A nanobody against a DUF2442 domain-containing protein, residue by residue

The target was a DUF2442 domain-containing protein from Prolixibacteraceae, with this sequence: MDTVLSAKNRAKKRKDNSENKVEKKTIKVENARYVDGYKIEIEFNDHSFKTIDFGIFLTNRPHPQYNKYNDTELFKQFKIEDGNLVWGENWDLIFPVIQLYRGNINV
The binder was a nanobody, and the starting design, the first reference, was: QVQLQESGGGLVQPGGSLRLSCAASGTGVDLILLGWYRQAPGKERELVASINPKGRPYYAESVEGRFTISRDNVKNTLYLQMNSLKPEDTAMYYCRDWNTGSWGQGTQVTVSS

The predicted pose of the binder on its target:
């Protein structure tokens, strides 16, 4: 009885095993979407989502290098670089990804 | 957690130089903005200098041109090179992590003739 498992069945089983890989050595930001105010919905590389309100941080911990992001038009110009959510070409505002993942940026 | 340890303070004559260090321990790649505050006797803490992860510095007007901030992301160490020191630079100098708001214990700089 030779294998009747097609290459498609083997590839499908391999896909299923890949989807069952559970270890993520480094959590990273995969995508981000502006919601309103200072809220951003963040998708991580494990496909989980968290909505973070950055307004509390900006109010409680001002700094001249990022105070300009109180202007929502500048705040909306965030980017994803190297798995990080960043503002400004020099990363004037950035949060450790684990803090975003836990929703714990105001500590 | 980020822990901060300052060193390099001391007594120096006006016009002299000192180099402060701040060893940061913890998750180094997650640090966002590091810098120095100082507190002179009878005054509130004031921002001296900061540096973002990409190496862009900020300086208070009172120290610009005399102080240089830098960071070594391999050693997770923040430096403040202080040149042309003046008596008004006398203060306790604190390292700070703006992400968590953590403070070091401080290192004393005294500029006296």
């Amino acid at each position: 009885m030779d294998t009747v498992l097609s290459a498609k069945n083997r590839a499908k089983k391999r896909k299923d095993n890949s989807e069952n890989k559970v270890e993520k050595k480094t959590i990273k930001v995969e995508n981000a979407r502006y919601v309103d105010g200072y809220k951003i919905e963040i998708e991580f590389n494990d496909h989980s989502f968290k909505t973070i309100d950055f307004g509390i941080f900006l109010t409680n911990r001002p700094h001249p290098q990022y105070n300009k992001y109180n202007d929502t038009e500048l705040f909306k110009q965030f980017k994803i670089e190297d798995g990080n959510l960043v503002w400004g070409e020099n990363w004037d505002l950035i949060f450790p990804v684990i803090q975003l993942y836990r929703g714990n940026i105001n500590v | 957690q980020v822990q901060l340890q300052e060193s390099g303070g001391g007594l120096v004559q006006p016009g002299g130089s000192l180099r402060l260090s701040c060893a940061a321990s913890g998750t180094g790649v997650d640090l966002i903005l590091l810098g120095w505050y100082r507190q002179a006797p009878g005054k509130e803490r004031e921002l001296v200098a900061s540096i973002n992860p990409k190496g862009r510095p900020y300086y208070a007007e009172s120290v610009e041109g005399r102080f240089t901030i830098s960071r070594d992301n391999v050693k997770n160490t923040l430096y403040l090179q202080m040149n042309s020191l003046k008596p008004e630079d006398t203060a306790m100098y604190y390292c700070r992590d703006w992400n968590t708001g953590s403070w070091g214990q401080g290192t004393q700089v005294t500029v006296s003739s």
The structures and the changes in binding described here were computed by a structure prediction model, not measured in a laboratory. Both chains are numbered sequentially as shown.

The first mutant carried valine in place of Pro53, a CDR2 residue that lay against Ile94 of the target. Predicted binding was stronger, and the mutant became the reference. Val53 now touched the target's Trp91 instead. Elsewhere, Trp98 of the binder gained a hydrogen bond to the target's Tyr66, while Ser50 lost one to His63. Both side chains are nonpolar, and the contacts alone do not say why valine scored higher.

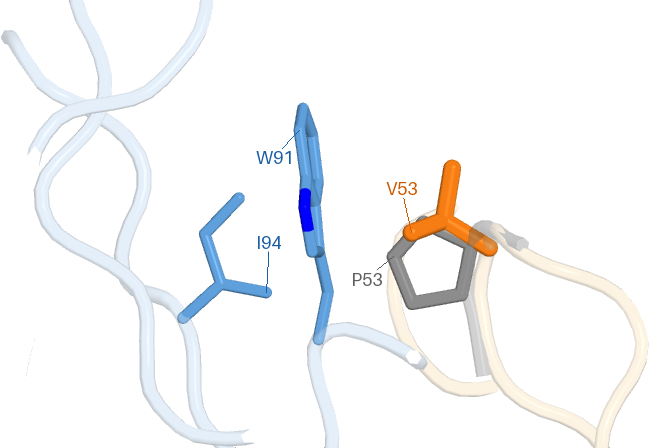
Valine in place of Pro53, with the old side chain in gray, the new one in orange and the target's Trp91 and Ile94 in blue. The close-ups each come from a single predicted structure, whose polar contacts are dashed; the text counts only contacts that most of the models share.

The next mutant combined isoleucine in place of Leu33, in CDR1, with phenylalanine in place of Tyr58, in CDR2. Leu33 had rested against the target's His63, and Tyr58 against its Pro64 and Gln65. The modelled interface deteriorated badly, and the reference stayed. Neither new side chain could be placed with confidence, so the contacts do not explain the loss or divide it between the edits.

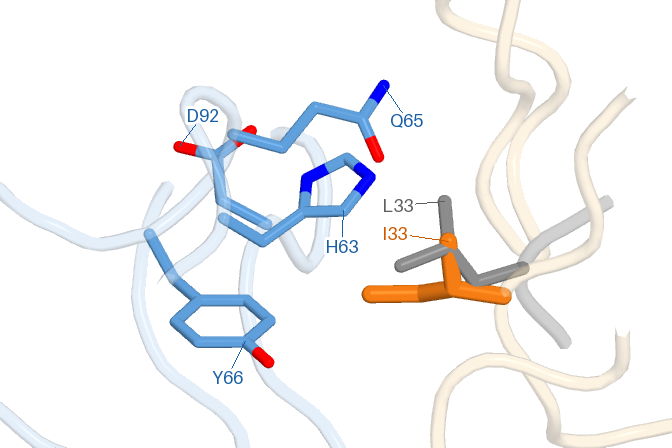
Isoleucine in place of Leu33, near His63, Gln65, Tyr66 and Asp92 of the target.

Then came tryptophan in place of Tyr58 and, in CDR3, leucine in place of Asn99, which had touched the target's Pro96. This mutant was predicted to bind better and became the reference. Trp58 met the same Pro64 and Gln65, and Leu99 the same Pro96. A larger aromatic ring and a nonpolar side chain both plausibly suit surfaces containing proline, though the pair was tested only together.

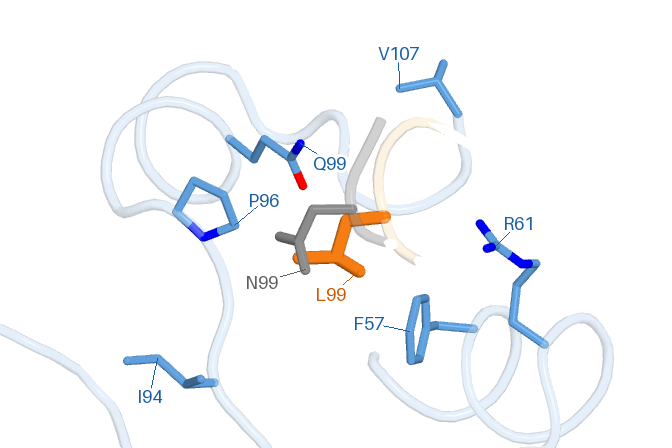
Leucine in place of Asn99, near Phe57, Arg61, Ile94, Pro96, Gln99 and Val107 of the target.

Another mutant put leucine in place of Ile32, a CDR1 residue against the target's Pro96, and asparagine back in place of Leu99, which touched the same proline. Predicted binding was essentially unchanged, and the reference was kept. Leu32 reached Ile94, Phe95 and Pro96, while Asn99 still touched Pro96. The wider nonpolar contact at position 32 may have offset a less suitable polar residue at 99, but the pair cannot show this.

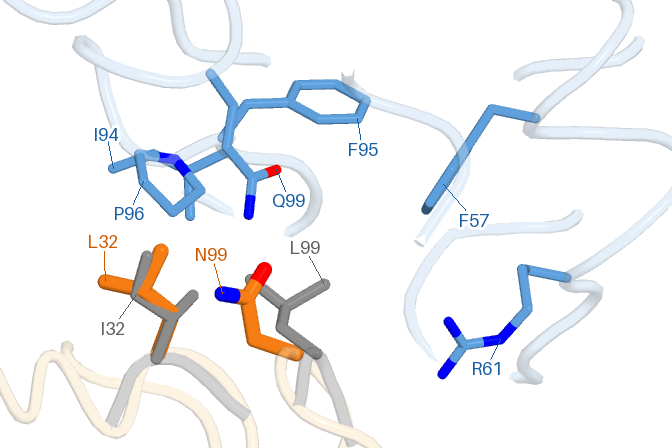
Leucine in place of Ile32 and asparagine in place of Leu99, near Phe57, Arg61, Ile94, Phe95, Pro96 and Gln99 of the target.

Glycine in place of Ile32 was then joined to arginine in place of Asn52. Ile32 still lay on the target's Pro96, and Asn52, in CDR2, used its side chain to hydrogen-bond the backbone of the target's Asn90. This mutant was predicted to bind far worse, and the reference stood. No reliable position emerged for either new residue. Glycine has no side chain with which to replace isoleucine's nonpolar contact, which may have contributed; the share due to arginine is unknown.

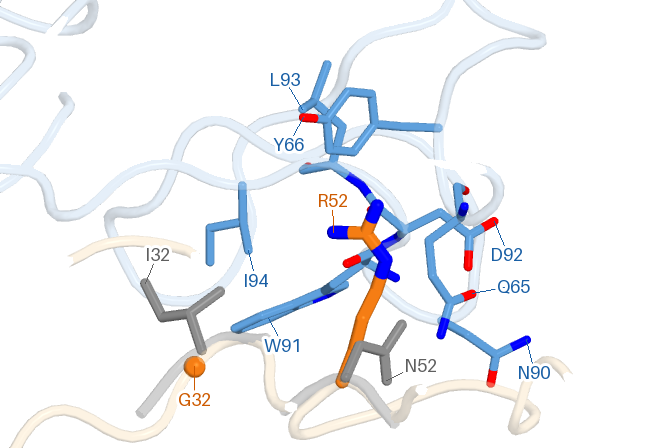
Arginine in place of Asn52 and glycine in place of Ile32, laid onto the reference's pose near Gln65, Tyr66 and Asn90 to Ile94 of the target.

Two tryptophans were edited next, with phenylalanine in place of both Trp58 and Trp98. Trp58 touched the target's Pro64 and Gln65. Trp98, in CDR3, lay against Arg61 and His63, hydrogen-bonded Tyr66, and made a backbone hydrogen bond to Arg61. Predicted binding was much weaker, and the reference was retained. Phe58 kept its predecessor's contacts, but Phe98 kept only His63. The phenylalanine side chain cannot hydrogen-bond as tryptophan's can, a likely part of the loss, although the edits were not separated.

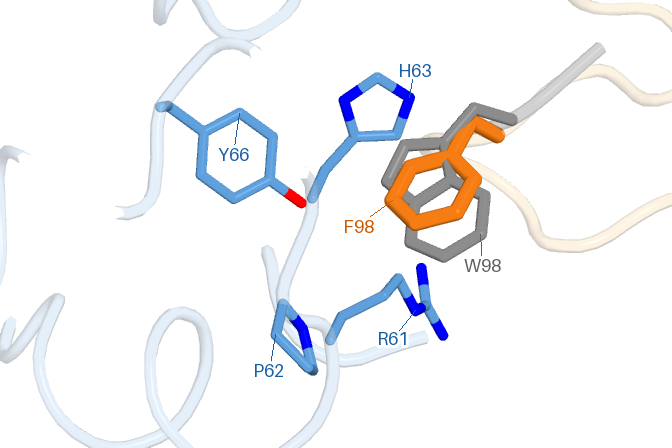
Phenylalanine in place of Trp98, near Arg61, Pro62, His63 and Tyr66 of the target.

The following mutant had isoleucine in place of Thr100, a CDR3 residue with no steady contact to the target. The modelled interface improved, and this mutant became the reference. Ile100 made only slight contact with the target's Pro96 and Gln99. Around it, Trp98 now also lay against Tyr66, Asn52 hydrogen-bonded Asp92, and Leu99 left Pro96. Exchanging a polar side chain for a larger nonpolar one beside a proline probably helped.

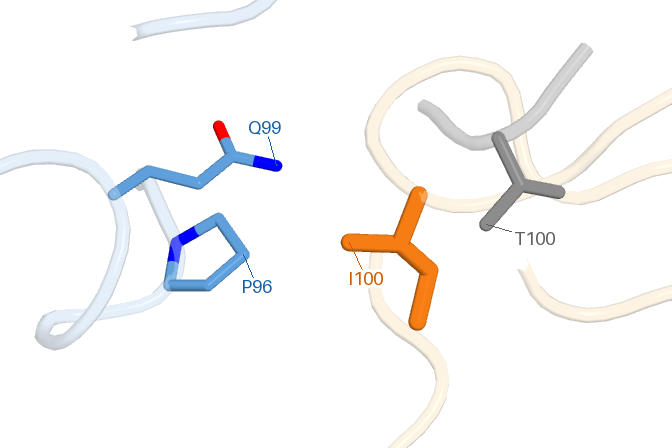
Isoleucine in place of Thr100, near Pro96 and Gln99 of the target.

Aspartate in place of Lys54 was paired with valine in place of Leu99. Lys54, in CDR2, had lain against the target's Asn90 and Trp91, and Leu99 now touched Phe57. The modelled interface was far poorer, and the reference did not change. Neither replacement was placed dependably. Aspartate reverses the charge of lysine close to the target's acidic Asp92, a plausible source of repulsion, but the valine could also have contributed.

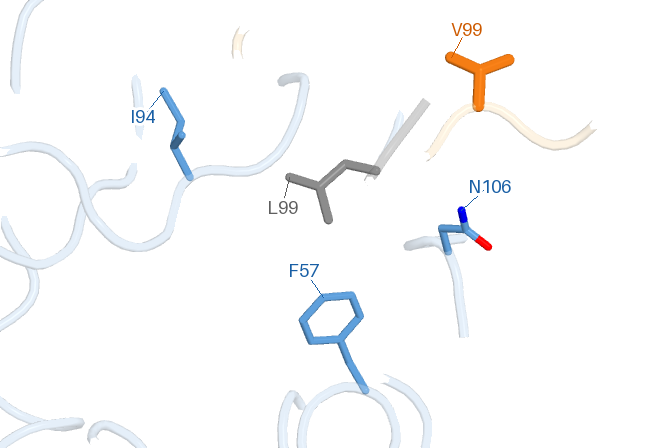
Valine in place of Leu99, laid onto the reference's pose near Phe57, Ile94 and Asn106 of the target.

The next mutant had histidine in place of Leu33 and asparagine in place of Arg56. Leu33 touched the target's His63 and Tyr66; Arg56, in CDR2, lay against Asn90 and made a backbone hydrogen bond to Gln65. Predicted binding was far weaker, so the reference remained. The model gave no trustworthy position for either new side chain. Histidine is more polar than leucine and may suit this site poorly, but the two effects cannot be told apart.

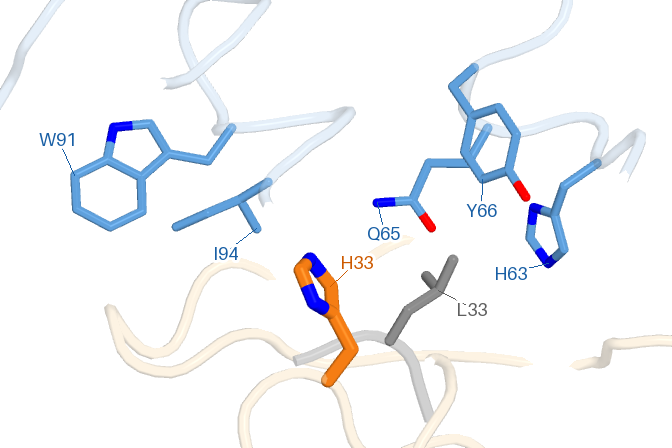
Histidine in place of Leu33, near His63, Gln65, Tyr66, Trp91 and Ile94 of the target.

Leucine in place of Asn52 was then combined with arginine in place of Lys54. Asn52 hydrogen-bonded the backbone of the target's Asn90 and also Asp92, while Lys54 touched Asn90 and Trp91. The mutant was predicted to bind about as well as the reference, which was kept. Leu52 touched Gln65 and Asp92. Arg54 held its predecessor's contacts and added a salt bridge to Glu81 and a hydrogen bond to the backbone of Glu89. These gains may have balanced the bonds lost at position 52.

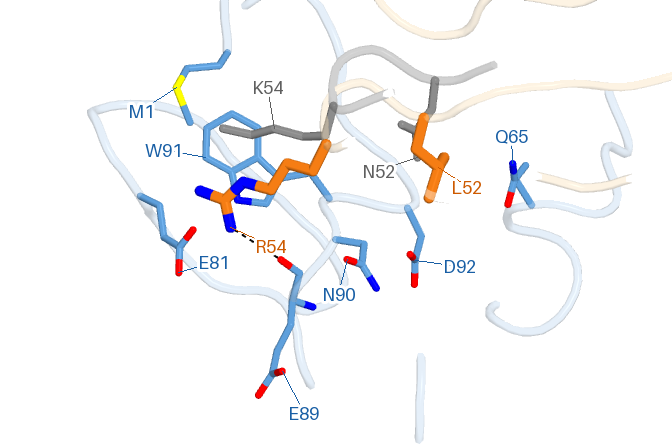
Arginine in place of Lys54 and leucine in place of Asn52, near Met1, Gln65, Glu81 and Glu89 to Asp92 of the target.

In another CDR2 pair, alanine took the place of Asn52, with its bonds to Asn90 and Asp92, and glycine the place of Arg56, which touched Asn90 and made its backbone bond to Gln65. Predicted binding was stronger, and the reference passed to this mutant. Ala52 lay against the target's Gln65 and Asn90, and Gly56 kept the backbone bond, which did not depend on arginine's side chain. Lys54 gained a backbone-to-backbone hydrogen bond with Asn90. The smaller residues may have allowed a closer fit here, though neither was tested alone.

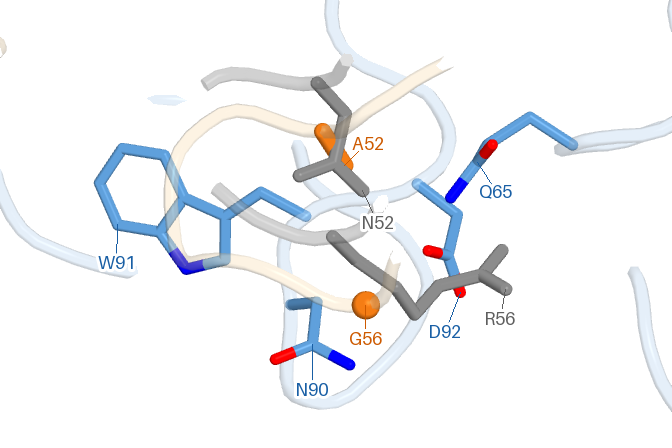
Alanine in place of Asn52 and glycine in place of Arg56, near Gln65, Asn90, Trp91 and Asp92 of the target.

Threonine in place of Leu33 came with tryptophan in place of Ala52. Leu33 now touched the target's His63, Gln65 and Tyr66, and Ala52 its Gln65 and Asn90. The mutant was predicted to bind far worse, leaving the reference as it was. Neither new residue settled into a credible position. Threonine is smaller and more polar than leucine, and tryptophan far bulkier than alanine; either change could be responsible.

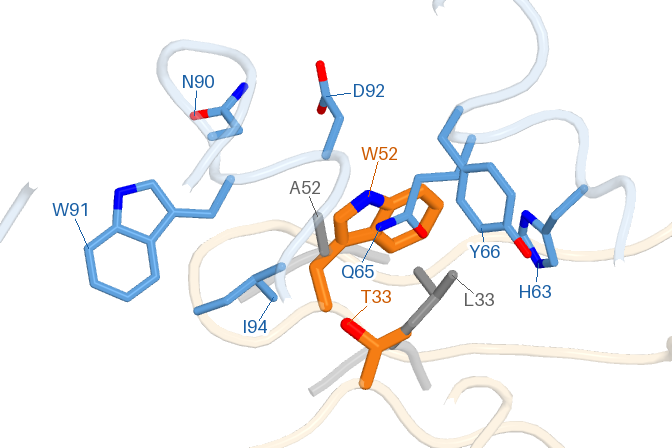
Tryptophan in place of Ala52 and threonine in place of Leu33, near His63, Gln65, Tyr66, Asn90 to Asp92 and Ile94 of the target.

Valine in place of Leu33 was tested alone, against the same His63, Gln65 and Tyr66 contacts. The modelled interface deteriorated sharply, and the reference held. Val33 kept only Gln65. Both side chains are nonpolar, so the likely cause is size: the shorter valine no longer filled leucine's place.

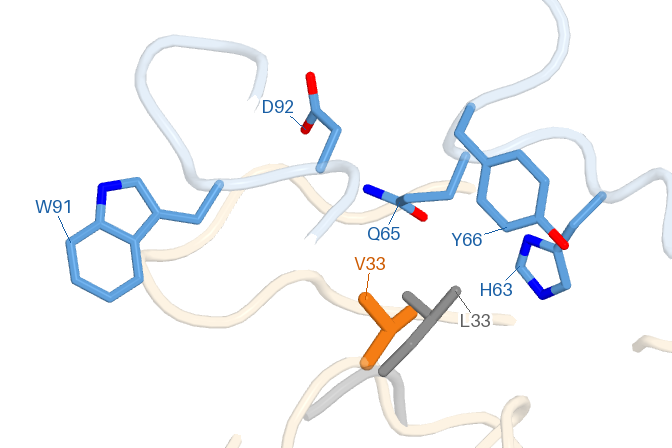
Valine in place of Leu33, near His63, Gln65, Tyr66, Trp91 and Asp92 of the target.

The next mutant had asparagine in place of Ala52, which lay on Gln65 and Asn90, and phenylalanine in place of Trp98, which touched the target's Arg61, His63 and Tyr66, hydrogen-bonded Tyr66, and bonded to Arg61 through its backbone. Predicted binding was much weaker, and the reference stayed. Asn52 bonded to Asp92 and to the backbone of Asn90, but Lys54 lost its backbone bond with Asn90. Phe98 kept everything except the hydrogen bond to Tyr66, whose loss may have mattered; the pair leaves this open.

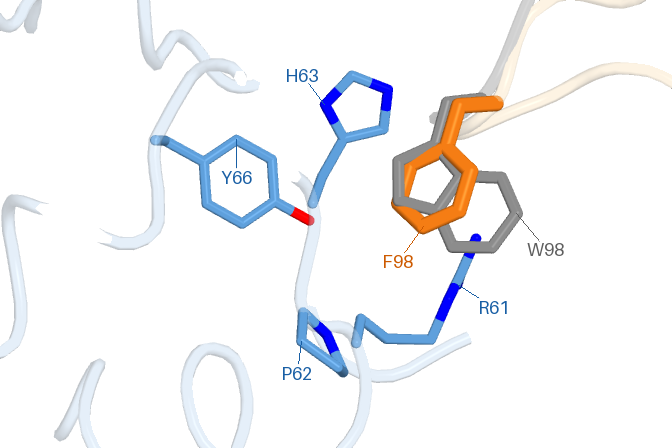
Phenylalanine in place of Trp98, near Arg61, Pro62, His63 and Tyr66 of the target.

Methionine in place of Ile51 altered a CDR2 residue that only grazed the target's Gln65. The mutant was predicted to bind worse, and the reference was unchanged. Met51 made the same slight contact, while neighboring Ala52 lost its own contact with Gln65. That small shift does not fully explain the result.

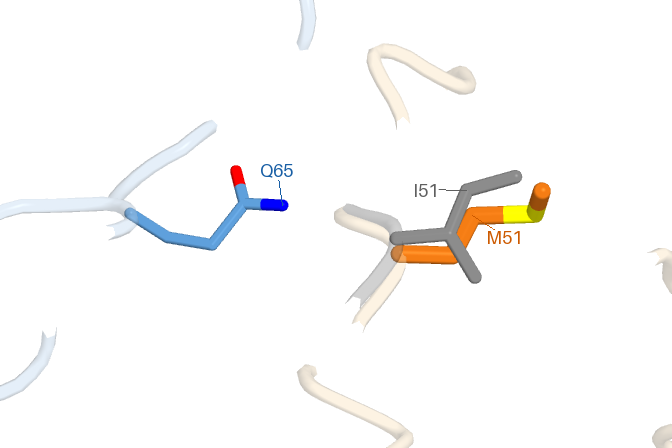
Methionine in place of Ile51, near Gln65 of the target.

Methionine in place of Leu33 was also tried alone, where leucine touched His63, Gln65 and Tyr66. Predicted binding was weaker, and the reference remained. Met33 touched the same three target residues, so the contacts do not account for the drop. Methionine's longer, more flexible side chain may simply fit less well.

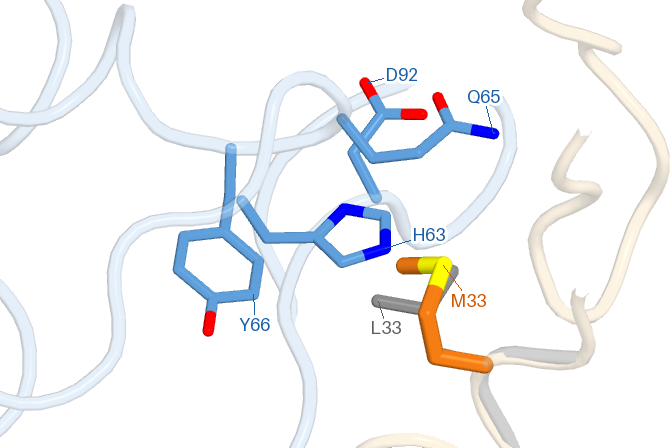
Methionine in place of Leu33, near His63, Gln65, Tyr66 and Asp92 of the target.

Isoleucine in place of Trp98 tested that position by itself, with tryptophan's contacts to Arg61, His63 and Tyr66 and both its hydrogen bonds at stake. The modelled interface was far worse, and the reference was kept. Ile98 retained only the backbone bond to Arg61. Isoleucine has neither an aromatic ring nor a side-chain hydrogen-bonding group, which probably explains much of the loss.

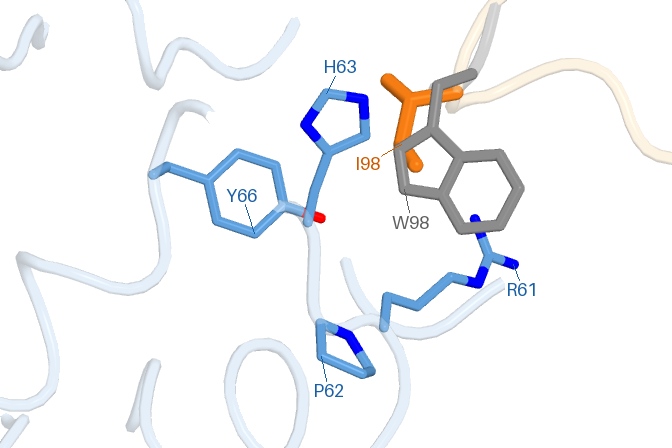
Isoleucine in place of Trp98, near Arg61, Pro62, His63 and Tyr66 of the target.

The last mutant joined tyrosine in place of Ala52 to threonine in place of Val53. Ala52 lay against the target's Gln65 and Asn90, and Val53 against Trp91. Predicted binding was much weaker, and the reference stood. No firm position was found for either residue. Tyrosine's bulk at a site occupied by alanine is one possible cause, and threonine's added polarity beside Trp91 another.

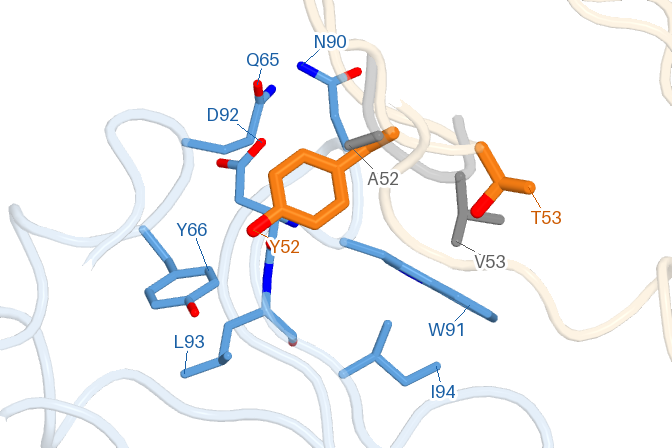
Tyrosine in place of Ala52 and threonine in place of Val53, laid onto the reference's pose near Gln65, Tyr66 and Asn90 to Ile94 of the target.

The best design overall was therefore the mutant with Ala52 and Gly56, which also carried Val53, Trp58, Leu99 and Ile100 from earlier rounds. It was predicted to bind far better than the starting design. Its sequence was: QVQLQESGGGLVQPGGSLRLSCAASGTGVDLILLGWYRQAPGKERELVASIAVKGGPWYAESVEGRFTISRDNVKNTLYLQMNSLKPEDTAMYYCRDWLIGSWGQGTQVTVSS

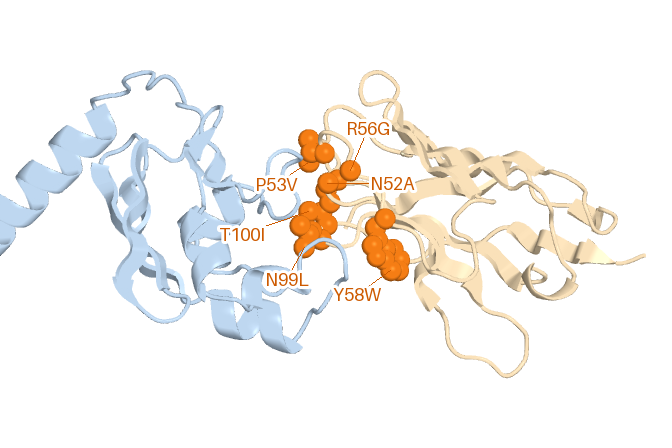
The whole final complex, with the target in pale blue, the binder in pale orange and the side chains that differ from the start as orange spheres.

The predictions favor a binder that presents two firmly defined side chains to this target. One is leucine at position 33, against His63, Gln65 and Tyr66: valine and methionine each scored worse alone, and isoleucine, histidine and threonine failed in pairs. The other is tryptophan at 98, against Arg61, His63 and Tyr66, where isoleucine failed alone and phenylalanine failed in two pairs. Tryptophan also looks suitable at 58, beside Pro64, though it was never tested separately.

Around Asn90 and Trp91, the predictions favor a small residue at 52, valine at 53 and a positive charge at 54, near Glu81. Arginine, tryptophan and tyrosine at 52 all appeared in failed pairs, as did aspartate at 54, so bulk at the first and negative charge at the second are best avoided. Glycine at 56 appears sufficient, since the contact kept there comes from the backbone. Near Phe57 and Pro96, nonpolar residues at 32, 99 and 100 are favored, with the clearest support at 100, where isoleucine improved on threonine by itself. The preference at 99 is less certain, because asparagine returned there, alongside leucine at 32, with no predicted loss.